# An antibody Fv against a bacterial MaoC family dehydratase

The starting design is an antibody Fv whose heavy chain (HC) and light chain (LC) sit across a patch of surface loops on the target, a bacterial MaoC family dehydratase. Nothing here comes from an assay: the structures and all effects on binding are a model's predictions.

Target sequence: MKATRIKVFSDEDIRKFAEVSGDTNAIHLDDEYAAKSRFGKRIVHGMLTASVVSAILGIDFPGLGTVYLSQSLQFKAPVFIGDQITAQVELIKYREERRIATFRTTCTNQDGVLVLDGEAVVLVPEG

Starting design: VH: QVQLQQSGPRLVRPSQTLSLTCAISGDSVDSEFILWSWIRQSPSRGLEWLGRTLYQDEWVNYYAVSVKSRITVNPDTSRNQFTLQLNSVTPEDTALYYCARGDQGYDRAKLTFYWGQGTLVTVSS VL: QSALTQPASVSGSPGQSITISCTGTSSDVGGFNAVSWYQQHPDKAPKVLLYDVSDRPSGVSSRFSGSKSGNTASLTISGLQAEDQADYHCSSSDTNAQKVFGGGTKLTVL

In silico complex, binder last:
């Protein structure tokens, strides 16, 4: 059982996320700083990339009424503005008596390169 | 610095398997964030991406839809190479075949793109 | 999958600027920044000029620049030189992690 979303992050998205989260690190916002970095250009906040997983769980599968209990994250590769990110959740364990589901949560870019890997544990809504 | 040396037969009969090898020097086939790809070129279809392999804790392969049922790309760490196998070939598989290295990492010196010398494969009886 | 459309040929005089177009769809060129451009001289392997629409690998002349608008990417070659006479190809990733190529453009330097 799997669900996916595709997101392409823009400069505007990064600036909004920096404003809301307070993560104004120059590596995300300053072209001149980022050009001198190991990345060579600005990168998307790892946490902003991960947020697409939350949208899948809360809207698509399991969907409305789902309660987020925990999330592990490993950032496997950088994400650049304009990359296509495919976020996927895959059900790997379900304890029906407690309605607790464990999902593998991944993000891959337009070349199929894994950029984010982890697990989400959620409380599934009743019926 | 990085070099890709191709080898394999120049003539393959229809219905048989086309097998090509790309030997790597100056890098390791299991280097992370490197896309090891096969591309072919023909007068009728131009450049055509066939597939690639990538190491990220495990080997992950992606193949072109047009050949997905017939293709395998195999990395070989002991020989530091990767191979193309294309099954059930027809004359339409006649093309100049290239292997290629693409860097998908975050290196500031950035992408080093290396192509093999090309191997012309003719499929005919 | 989508095919990318390039003009079959373009020409220009030394010192001029020329632009080669690459038109796809919202599922490839228009949807995200994954367009690459390649130069290919006769009997040689293609060489990457640009990736991610406008980025140049080390060693590629700044005379080569890239942009896109909507579903069309553009390669601009400024200060045209005789050695620029070659075939030029574009490619893009698509929403299914496929790579698609344009048909190629032959550039003639007059």
């Amino acid at each position: 059982m799997k669900a996916t979303r595709i997101k392409v992050f823009s400069d505007e998205d990064i600036r909004k996320f920096a404003e809301v989260s307070g993560d104004t690190n120059a590596i995300h916002l300053d072209d001149e700083y980022a050009a001198k970095s190991r990345f060579g250009k600005r990168i998307v906040h790892g946490m902003l990339t991960a947020s697409v997983v939350s949208a899948i769980l809360g809207i698509d599968f399991p969907g409305l009424g789902t309660v987020y209990l925990s999330q592990s994250l490993q950032f496997k590769a950088p994400v650049f503005i304009g990359d296509q990110i495919t976020a996927q959740v895959e059900l790997i364990k379900y304890r029906e008596e407690r309605r607790i589901a464990t999902f593998r949560t991944t993000c891959t870019n337009q070349d199929g390169v894994l950029v984010l890997d982890g697990e989400a544990v959620v409380l599934v809504p009743e019926g | 610095q990085v070099q890709l040396q191709q080898s394999g037969p120049r003539l393959v009969r229809p219905s048989q398997t086309l097998s090509l090898t790309c030997a790597i020097s100056g890098d390791s086939v299991d280097s992370e964030f490197i896309l090891w790809s096969w591309i072919r070129q023909s007068p009728s279809r131009g450049l055509e991406w066939l597939g690639r392999t990538l190491y990220q804790d495990e080997w992950v392969n992606y193949y072109a839809v047009s050949v997905k049922s017939r293709i395998t790309v195999n990395p070989d760490t002991s020989r530091n190479q990767f191979t193309l196998q294309l099954n059930s070939v027809t004359p339409e598989d006649t093309a100049l075949y290239y292997c290629a290295r693409g860097d998908q990492g975050y290196d500031r010196a950035k992408l080093t793109f290396y192509w093999g010398q090309g191997t012309l494969v003719t499929v005919s009886s | 999958q989508s095919a990318l459309t390039q003009p079959a040929s373009v020409s220009g005089s030394p010192g001029q600027s020329i632009t080669i177009s690459c038109t796809g769809t919202s599922s490839d060129v228009g949807g995200f920044n994954a367009v690459s451009w390649y130069q290919q001289h006769p009997d040689k392997a293609p060489k990457v000029l640009l990736y991610d629409v406008s980025d140049r690998p080390s060693g590629v002349s700044s005379r080569f620049s890239g942009s896109k608008s909507g579903n069309t990417a553009s390669l601009t070659i400024s200060g045209l030189q005789a050695e620029d006479q070659a075939d030029y190809h574009c490619s893009s990733s698509d929403t299914n992690a496929q790579k698609v190529f344009g048909g190629g453009t032959k550039l003639t330097v007059l």

Numbering runs sequentially along each chain, not by an antibody scheme. Binder residues carry HC or LC, and residues without a prefix belong to the target.

Both chains meet at the target's loop from Gln110 to Leu114, where Asp111 takes hydrogen bonds from HC Gln104 and LC Ser93 and forms a salt bridge with LC Lys99. CDR-H3 reaches over to Phe39 and Pro78, while CDR-L1 lies along Gly82 and Gln84. Further salt bridges join HC Asp57 to Lys76, and LC Asp52 and LC Asp55 to Lys41.

## Around Asp111 and Lys76

What happens when HC L35K, HC D57Y and LC D94N are made together?

Prediction: The candidate scores far below the start, which remains the working design. Originally HC Leu35 rests against Asp111, HC Asp57 pairs with Lys76, and LC Asp94 only grazes Gln84 and Gln110. The model cannot place the altered antibody reliably, so its new contacts are unknown. Tyrosine lacks the charge needed for the salt bridge, but no single substitution can be blamed.

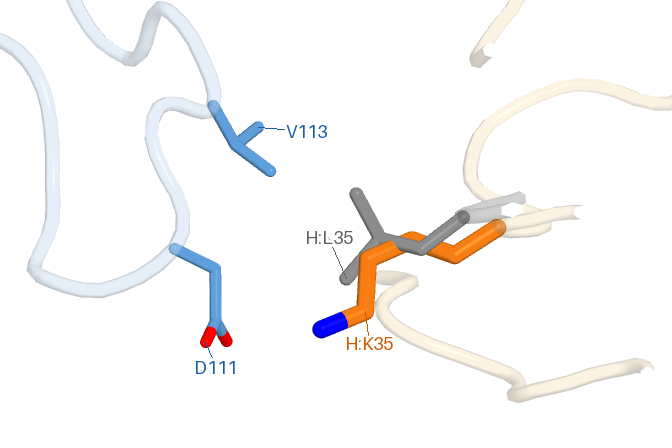
HC L35K is shown near target Asp111 and Val113, with the old side chain gray, the new one orange and target residues blue. Each close-up shows one of several predicted models, with close polar atoms joined by dashes; the text counts only contacts that most of the models share.

What does HC R52S do on its own?

Prediction: It is predicted to weaken binding greatly and is not kept. HC Arg52 hydrogen-bonds to the backbone of Asp111 and Gly112, and with serine there is no dependable model of the complex. Serine is probably too short to reach the backbone oxygens that accept hydrogen bonds from arginine.

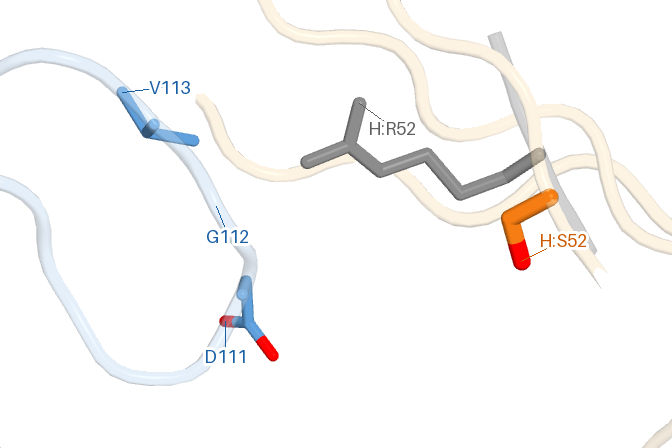
HC R52S is shown beside target Asp111, Gly112 and Val113.

## The Gln84 surface and the Phe39 loop

How does LC F32M in CDR-L1 fare?

Prediction: Predicted affinity rises, and this candidate becomes the working design. LC Phe32 lies against Val8, Gln84 and Gln110, whereas methionine keeps only the glutamines. The contacts alone do not explain the gain, though a flexible side chain may fit these polar neighbours better than a rigid ring.

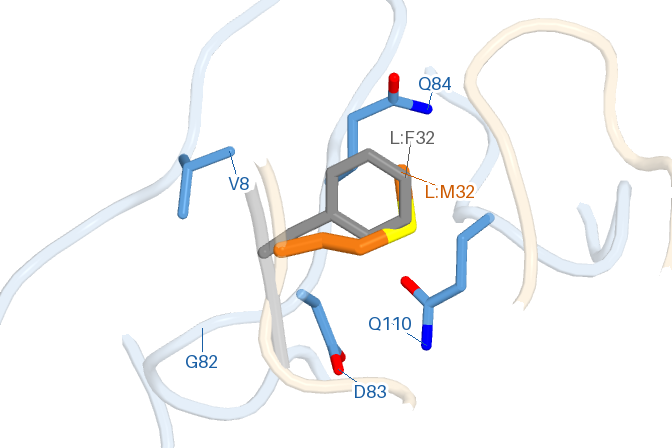
LC F32M is shown with target Val8, Gln84 and Gln110.

What follows from HC A109G in CDR-H3?

Prediction: Expected binding is essentially unchanged, so the alanine stays. HC Ala109 has no consistent target contact at this stage, and glycine merely brushes Phe39 and Gly40. Removing the methyl group seems to cost little and add little.

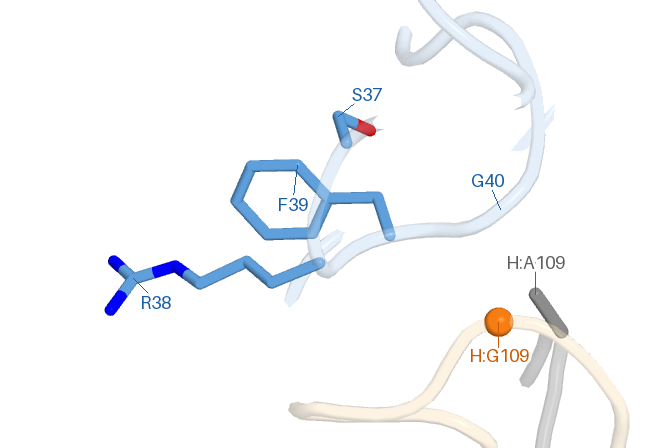
HC A109G is shown near target Arg38, Phe39 and Gly40.

What about HC T112S together with LC A97K?

Prediction: The pair is expected to help, and both are carried forward. HC position 112 makes no lasting target contact with either side chain. In CDR-L3, LC Ala97 only skims Gln110 to Gly112, but lysine hydrogen-bonds to the strand residues Thr86 and Thr108 and to the Asn109 backbone, and lies against Gly112. LC Thr95 also gains a hydrogen bond to Gln84. Lysine's long reach and donor tip are the likely explanation, although this candidate does not separate the two substitutions.

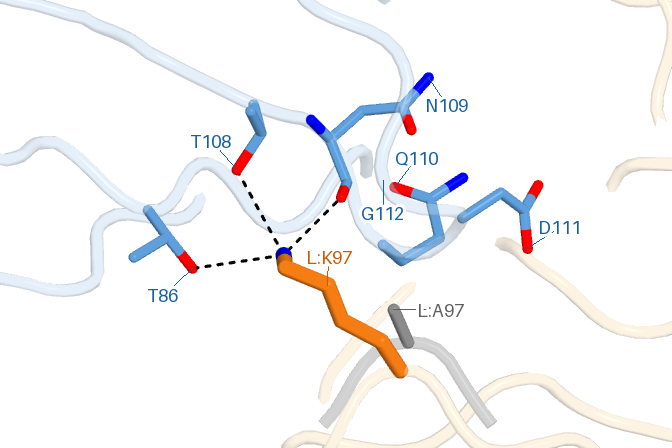
LC A97K is shown with target Thr86, Thr108, Asn109 and Gly112.

How does the design respond to HC R108T with LC G31N?

Prediction: Predicted affinity falls sharply, and neither is retained. HC Arg108 leans on Phe39 and Phe80, although its charge sits near the like charge of Lys41. Threonine keeps the main-chain hydrogen bond with Arg38 and adds a bond to the Phe39 backbone, but loses the aromatic packing, which may matter more. LC position 31 remains marginal, near Val8, and LC Thr95 loses its bond to Gln84.

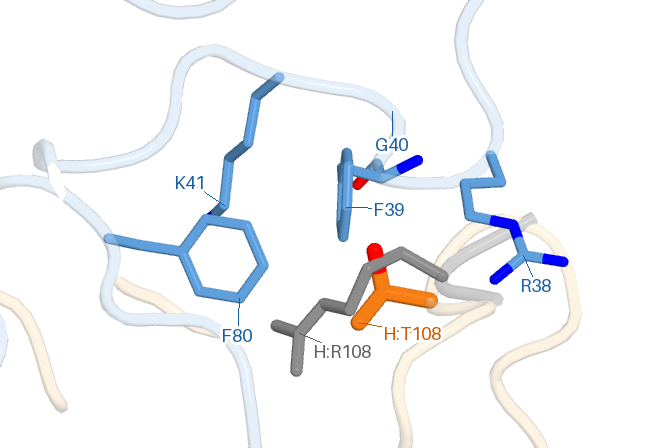
HC R108T is shown with target Arg38, Phe39, Lys41 and Phe80.

## Heavy-chain loops along Lys76, Pro78 and Leu114

What is the effect of combining HC Q56R, HC R108Y and LC T95S?

Prediction: This candidate scores far below the working design and is set aside. HC Gln56 contacts Val113 and Leu114 and hydrogen-bonds to the Leu114 backbone, while arginine turns instead to Lys76 and its backbone. HC Tyr108 holds on to Arg38 and Phe39 but not Phe80. LC Ser95 gives up the Gln84 hydrogen bond, and HC Gln104 comes away from Val113. Any of these losses could contribute.

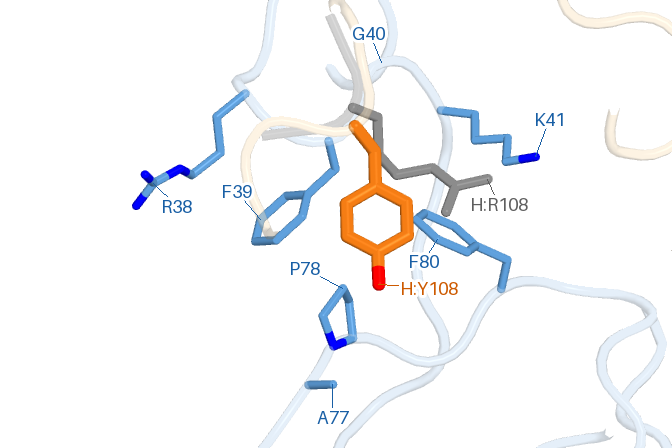
HC R108Y is shown among target Arg38, Phe39, Pro78 and Phe80.

Where do HC L54I, HC Y106R and LC T95Q leave the design?

Prediction: The candidate scores about level with the working design, which stays as it is. HC position 54 shifts its packing from Val113 to Gly112. HC Tyr106 hydrogen-bonds to the backbone of Lys76 and Ala77, and arginine preserves the Lys76 bond along with the contact to Pro78. LC Gln95 hardly meets Gln84, so the hydrogen bond lost there is either dispensable or offset by another change.

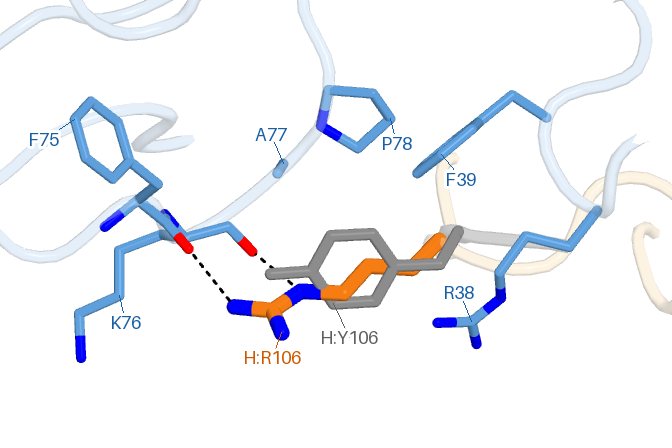
HC Y106R is shown with target Lys76, Ala77 and Pro78.

What comes of HC F33V, HC Y106M and LC N33Y?

Prediction: Together they are expected to hurt, and none is adopted. HC Phe33 covers Lys76 and Ala77, whereas the smaller valine touches Val113. HC Met106 still packs against Ala77 and Pro78 but makes none of tyrosine's hydrogen bonds. LC Tyr33 adds contact with Val8 while losing the main-chain bond to Gly82. Packing elsewhere loosens at Val113, Phe39 and Gln84, which suggests a cost spread across the interface.

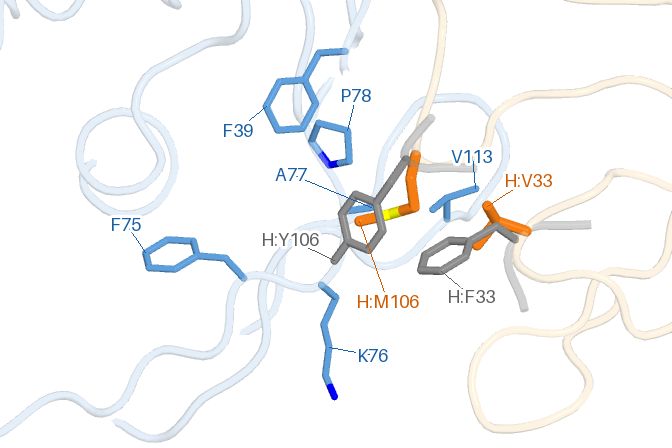
HC Y106M and HC F33V are shown with target Lys76, Ala77, Pro78 and Val113.

How do HC Q56V and LC A34T fare as a pair?

Prediction: They are predicted to weaken binding substantially, so the working design stands. HC Val56 still touches Leu114, but has no side-chain amide to bond with its backbone. LC Thr34 meets Gln110 as the alanine does, and the bond from LC Thr95 to Gln84 disappears. The missing hydrogen bonds are a plausible cause, though the two substitutions cannot be disentangled.

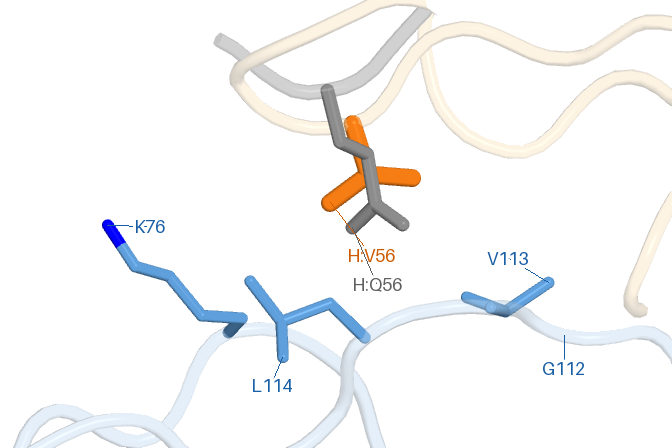
HC Q56V is shown beside target Val113 and Leu114.

## CDR-H2 and CDR-L3

What happens with HC R52K, LC T95N and LC K97Y?

Prediction: Predicted affinity falls, and the candidate is dropped. HC Lys52 keeps a hydrogen bond to the Asp111 backbone without arginine's packing, and LC Asn95 scarcely reaches Gln84. LC Tyr97 rests on Thr108 and Gly112 but forms none of lysine's hydrogen bonds. A new bond from HC Tyr62 to the Gly112 backbone apparently does not compensate.

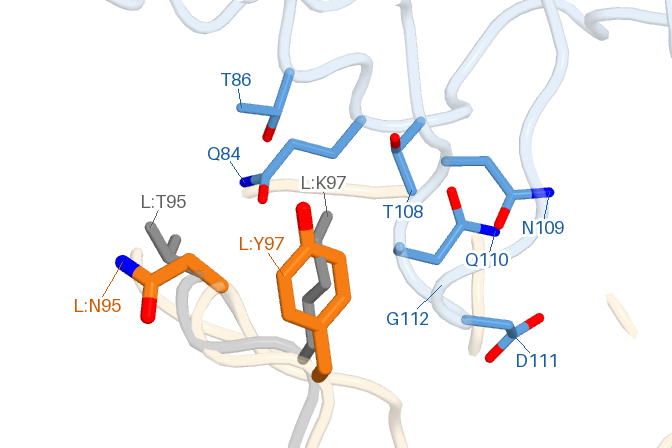
LC K97Y and LC T95N are shown with target Gln84, Thr86, Thr108 and Gly112.

What do HC D57E, HC G102T and LC Q98N do together?

Prediction: They are predicted to strengthen binding, and all three enter the working design. HC Glu57 maintains the Lys76 salt bridge with a longer side chain, and the other two positions make no regular target contact before or after. The unchanged HC Arg108 moves its main-chain bond from Arg38 to Phe39, packs against Lys41 and gains a salt bridge with Asp83. Meanwhile HC Gln56 and HC Gln104 let go of Val113. The benefit may therefore be indirect, through a resettled CDR-H3, and cannot be assigned to one substitution.

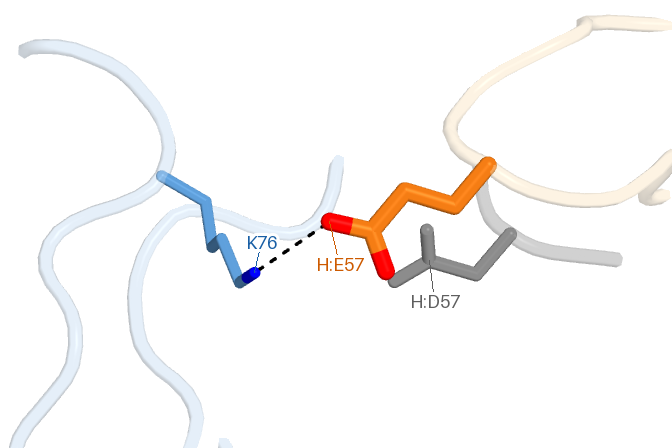
HC D57E is shown with target Lys76.

## CDR-L1 and CDR-H3

What is the result of LC G31Y with LC M32H?

Prediction: The candidate scores below the working design and is not taken up. Unlike glycine, LC Tyr31 packs against Ile6 and Val8 and bonds to the Ile6 backbone. However, LC His32 lacks methionine's contact with Gln110, and the hydrogen bonds from LC Ser93 to Asp111 and from LC Thr95 to Gln84 are lost. The new contacts seem not to repay the disturbance to existing ones.

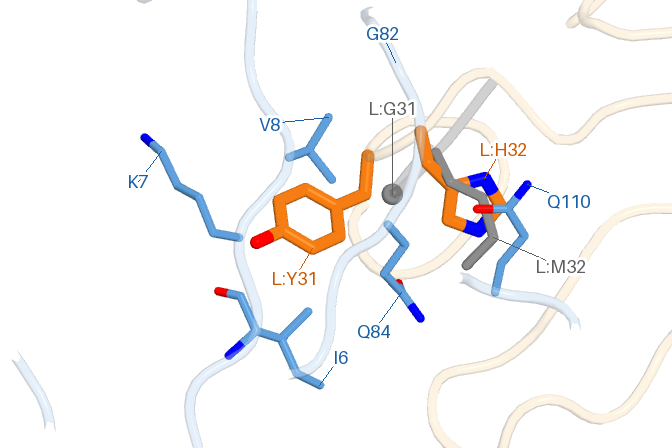
LC G31Y and LC M32H are shown with target Ile6, Val8, Gln84 and Gln110.

What does the charge reversal HC D107K do?

Prediction: It is expected to hurt, so the aspartate stays. HC Asp107 has only glancing contact with Arg38 to Gly40, and lysine only with Arg38. Its neighbour HC Arg108, however, loses the bond to Phe39 and its packing against Lys41 and Phe80. Another positive charge near Arg38 and Lys41 may unsettle this part of CDR-H3.

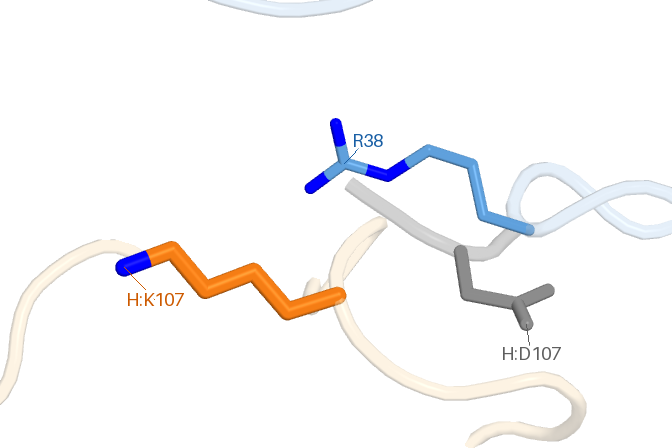
HC D107K is shown near target Arg38, with the old binder laid onto the new pose.

## The stretch from Thr108 to Leu114

What happens when LC K97A restores the original residue?

Prediction: Predicted affinity falls steeply, and the lysine is retained. Alanine cannot make the hydrogen bonds to Thr86, Thr108 and Asn109, and is left just brushing Gln110 to Gly112. Heavy-chain contacts shift too, with HC Arg108 returning its main-chain bond from Phe39 to Arg38. Because this substitution is made alone, it supports a major role for LC Lys97.

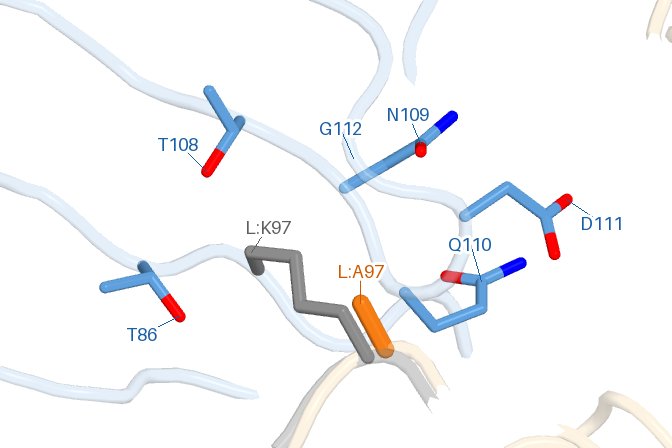
LC K97A is shown with target Thr86, Thr108, Asn109 and Gln110.

How does a candidate with HC R52K, HC Q56I and LC D94P compare?

Prediction: It scores far below the working design and is not kept. HC Lys52 again bonds to the Asp111 backbone but loses the packing. HC Ile56 trades the hydrogen bond and contact at Leu114 for packing against Val113. LC Pro94 touches the target as lightly as the aspartate does, though it may constrain CDR-L3, where LC Thr95 loses its Gln84 bond. Each substitution's share is unknown.

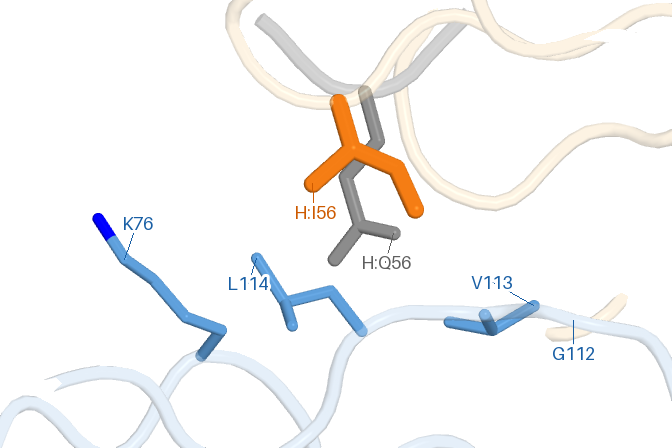
HC Q56I is shown beside target Val113 and Leu114.

## The interface as a whole

The best design carries HC D57E, HC G102T and HC T112S with LC F32M, LC A97K and LC Q98N. It scores far above the start, and its interface is modelled with confidence.

Final design: VH: QVQLQQSGPRLVRPSQTLSLTCAISGDSVDSEFILWSWIRQSPSRGLEWLGRTLYQEEWVNYYAVSVKSRITVNPDTSRNQFTLQLNSVTPEDTALYYCARTDQGYDRAKLSFYWGQGTLVTVSS VL: QSALTQPASVSGSPGQSITISCTGTSSDVGGMNAVSWYQQHPDKAPKVLLYDVSDRPSGVSSRFSGSKSGNTASLTISGLQAEDQADYHCSSSDTNKNKVFGGGTKLTVL

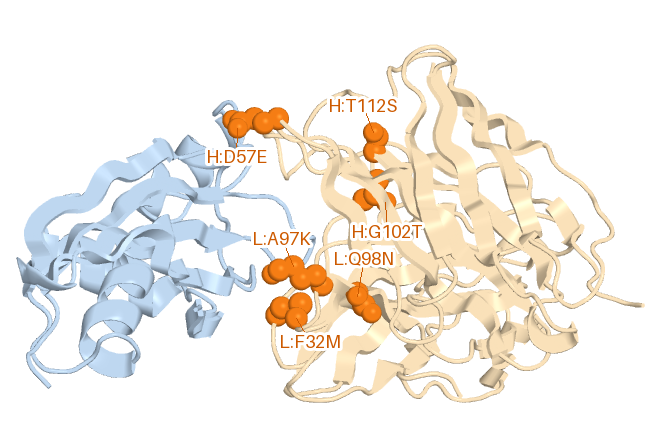
The whole final complex is shown with the target pale blue, the binder pale orange and side chains that differ from the start as orange spheres.

The predictions favor long hydrogen-bond donors around the target's Thr108 to Leu114 stretch. Single substitutions give the clearest support to HC Arg52, at the Asp111 backbone, and LC Lys97, which reaches Thr86, Thr108 and Asn109. HC Gln56 also appears to suit the Leu114 backbone, although its replacements all come with other changes. Against Gln84 and Gln110, methionine is preferred to phenylalanine at LC position 32.

Elsewhere, the favored design keeps an acid at HC position 57 for Lys76, and arginine at HC position 108 to lie against Phe80 and pair with Asp83, both on evidence from combined substitutions. The light-chain salt bridges to Lys41 are present but untested. HC position 109 tolerates glycine, and HC position 106 accepts arginine in one combination.

The predictions argue against shortening HC Arg52 or LC Lys97, placing lysine at HC position 107 and, less certainly, exchanging hydrogen bonds to the target's backbone for hydrophobic packing alone.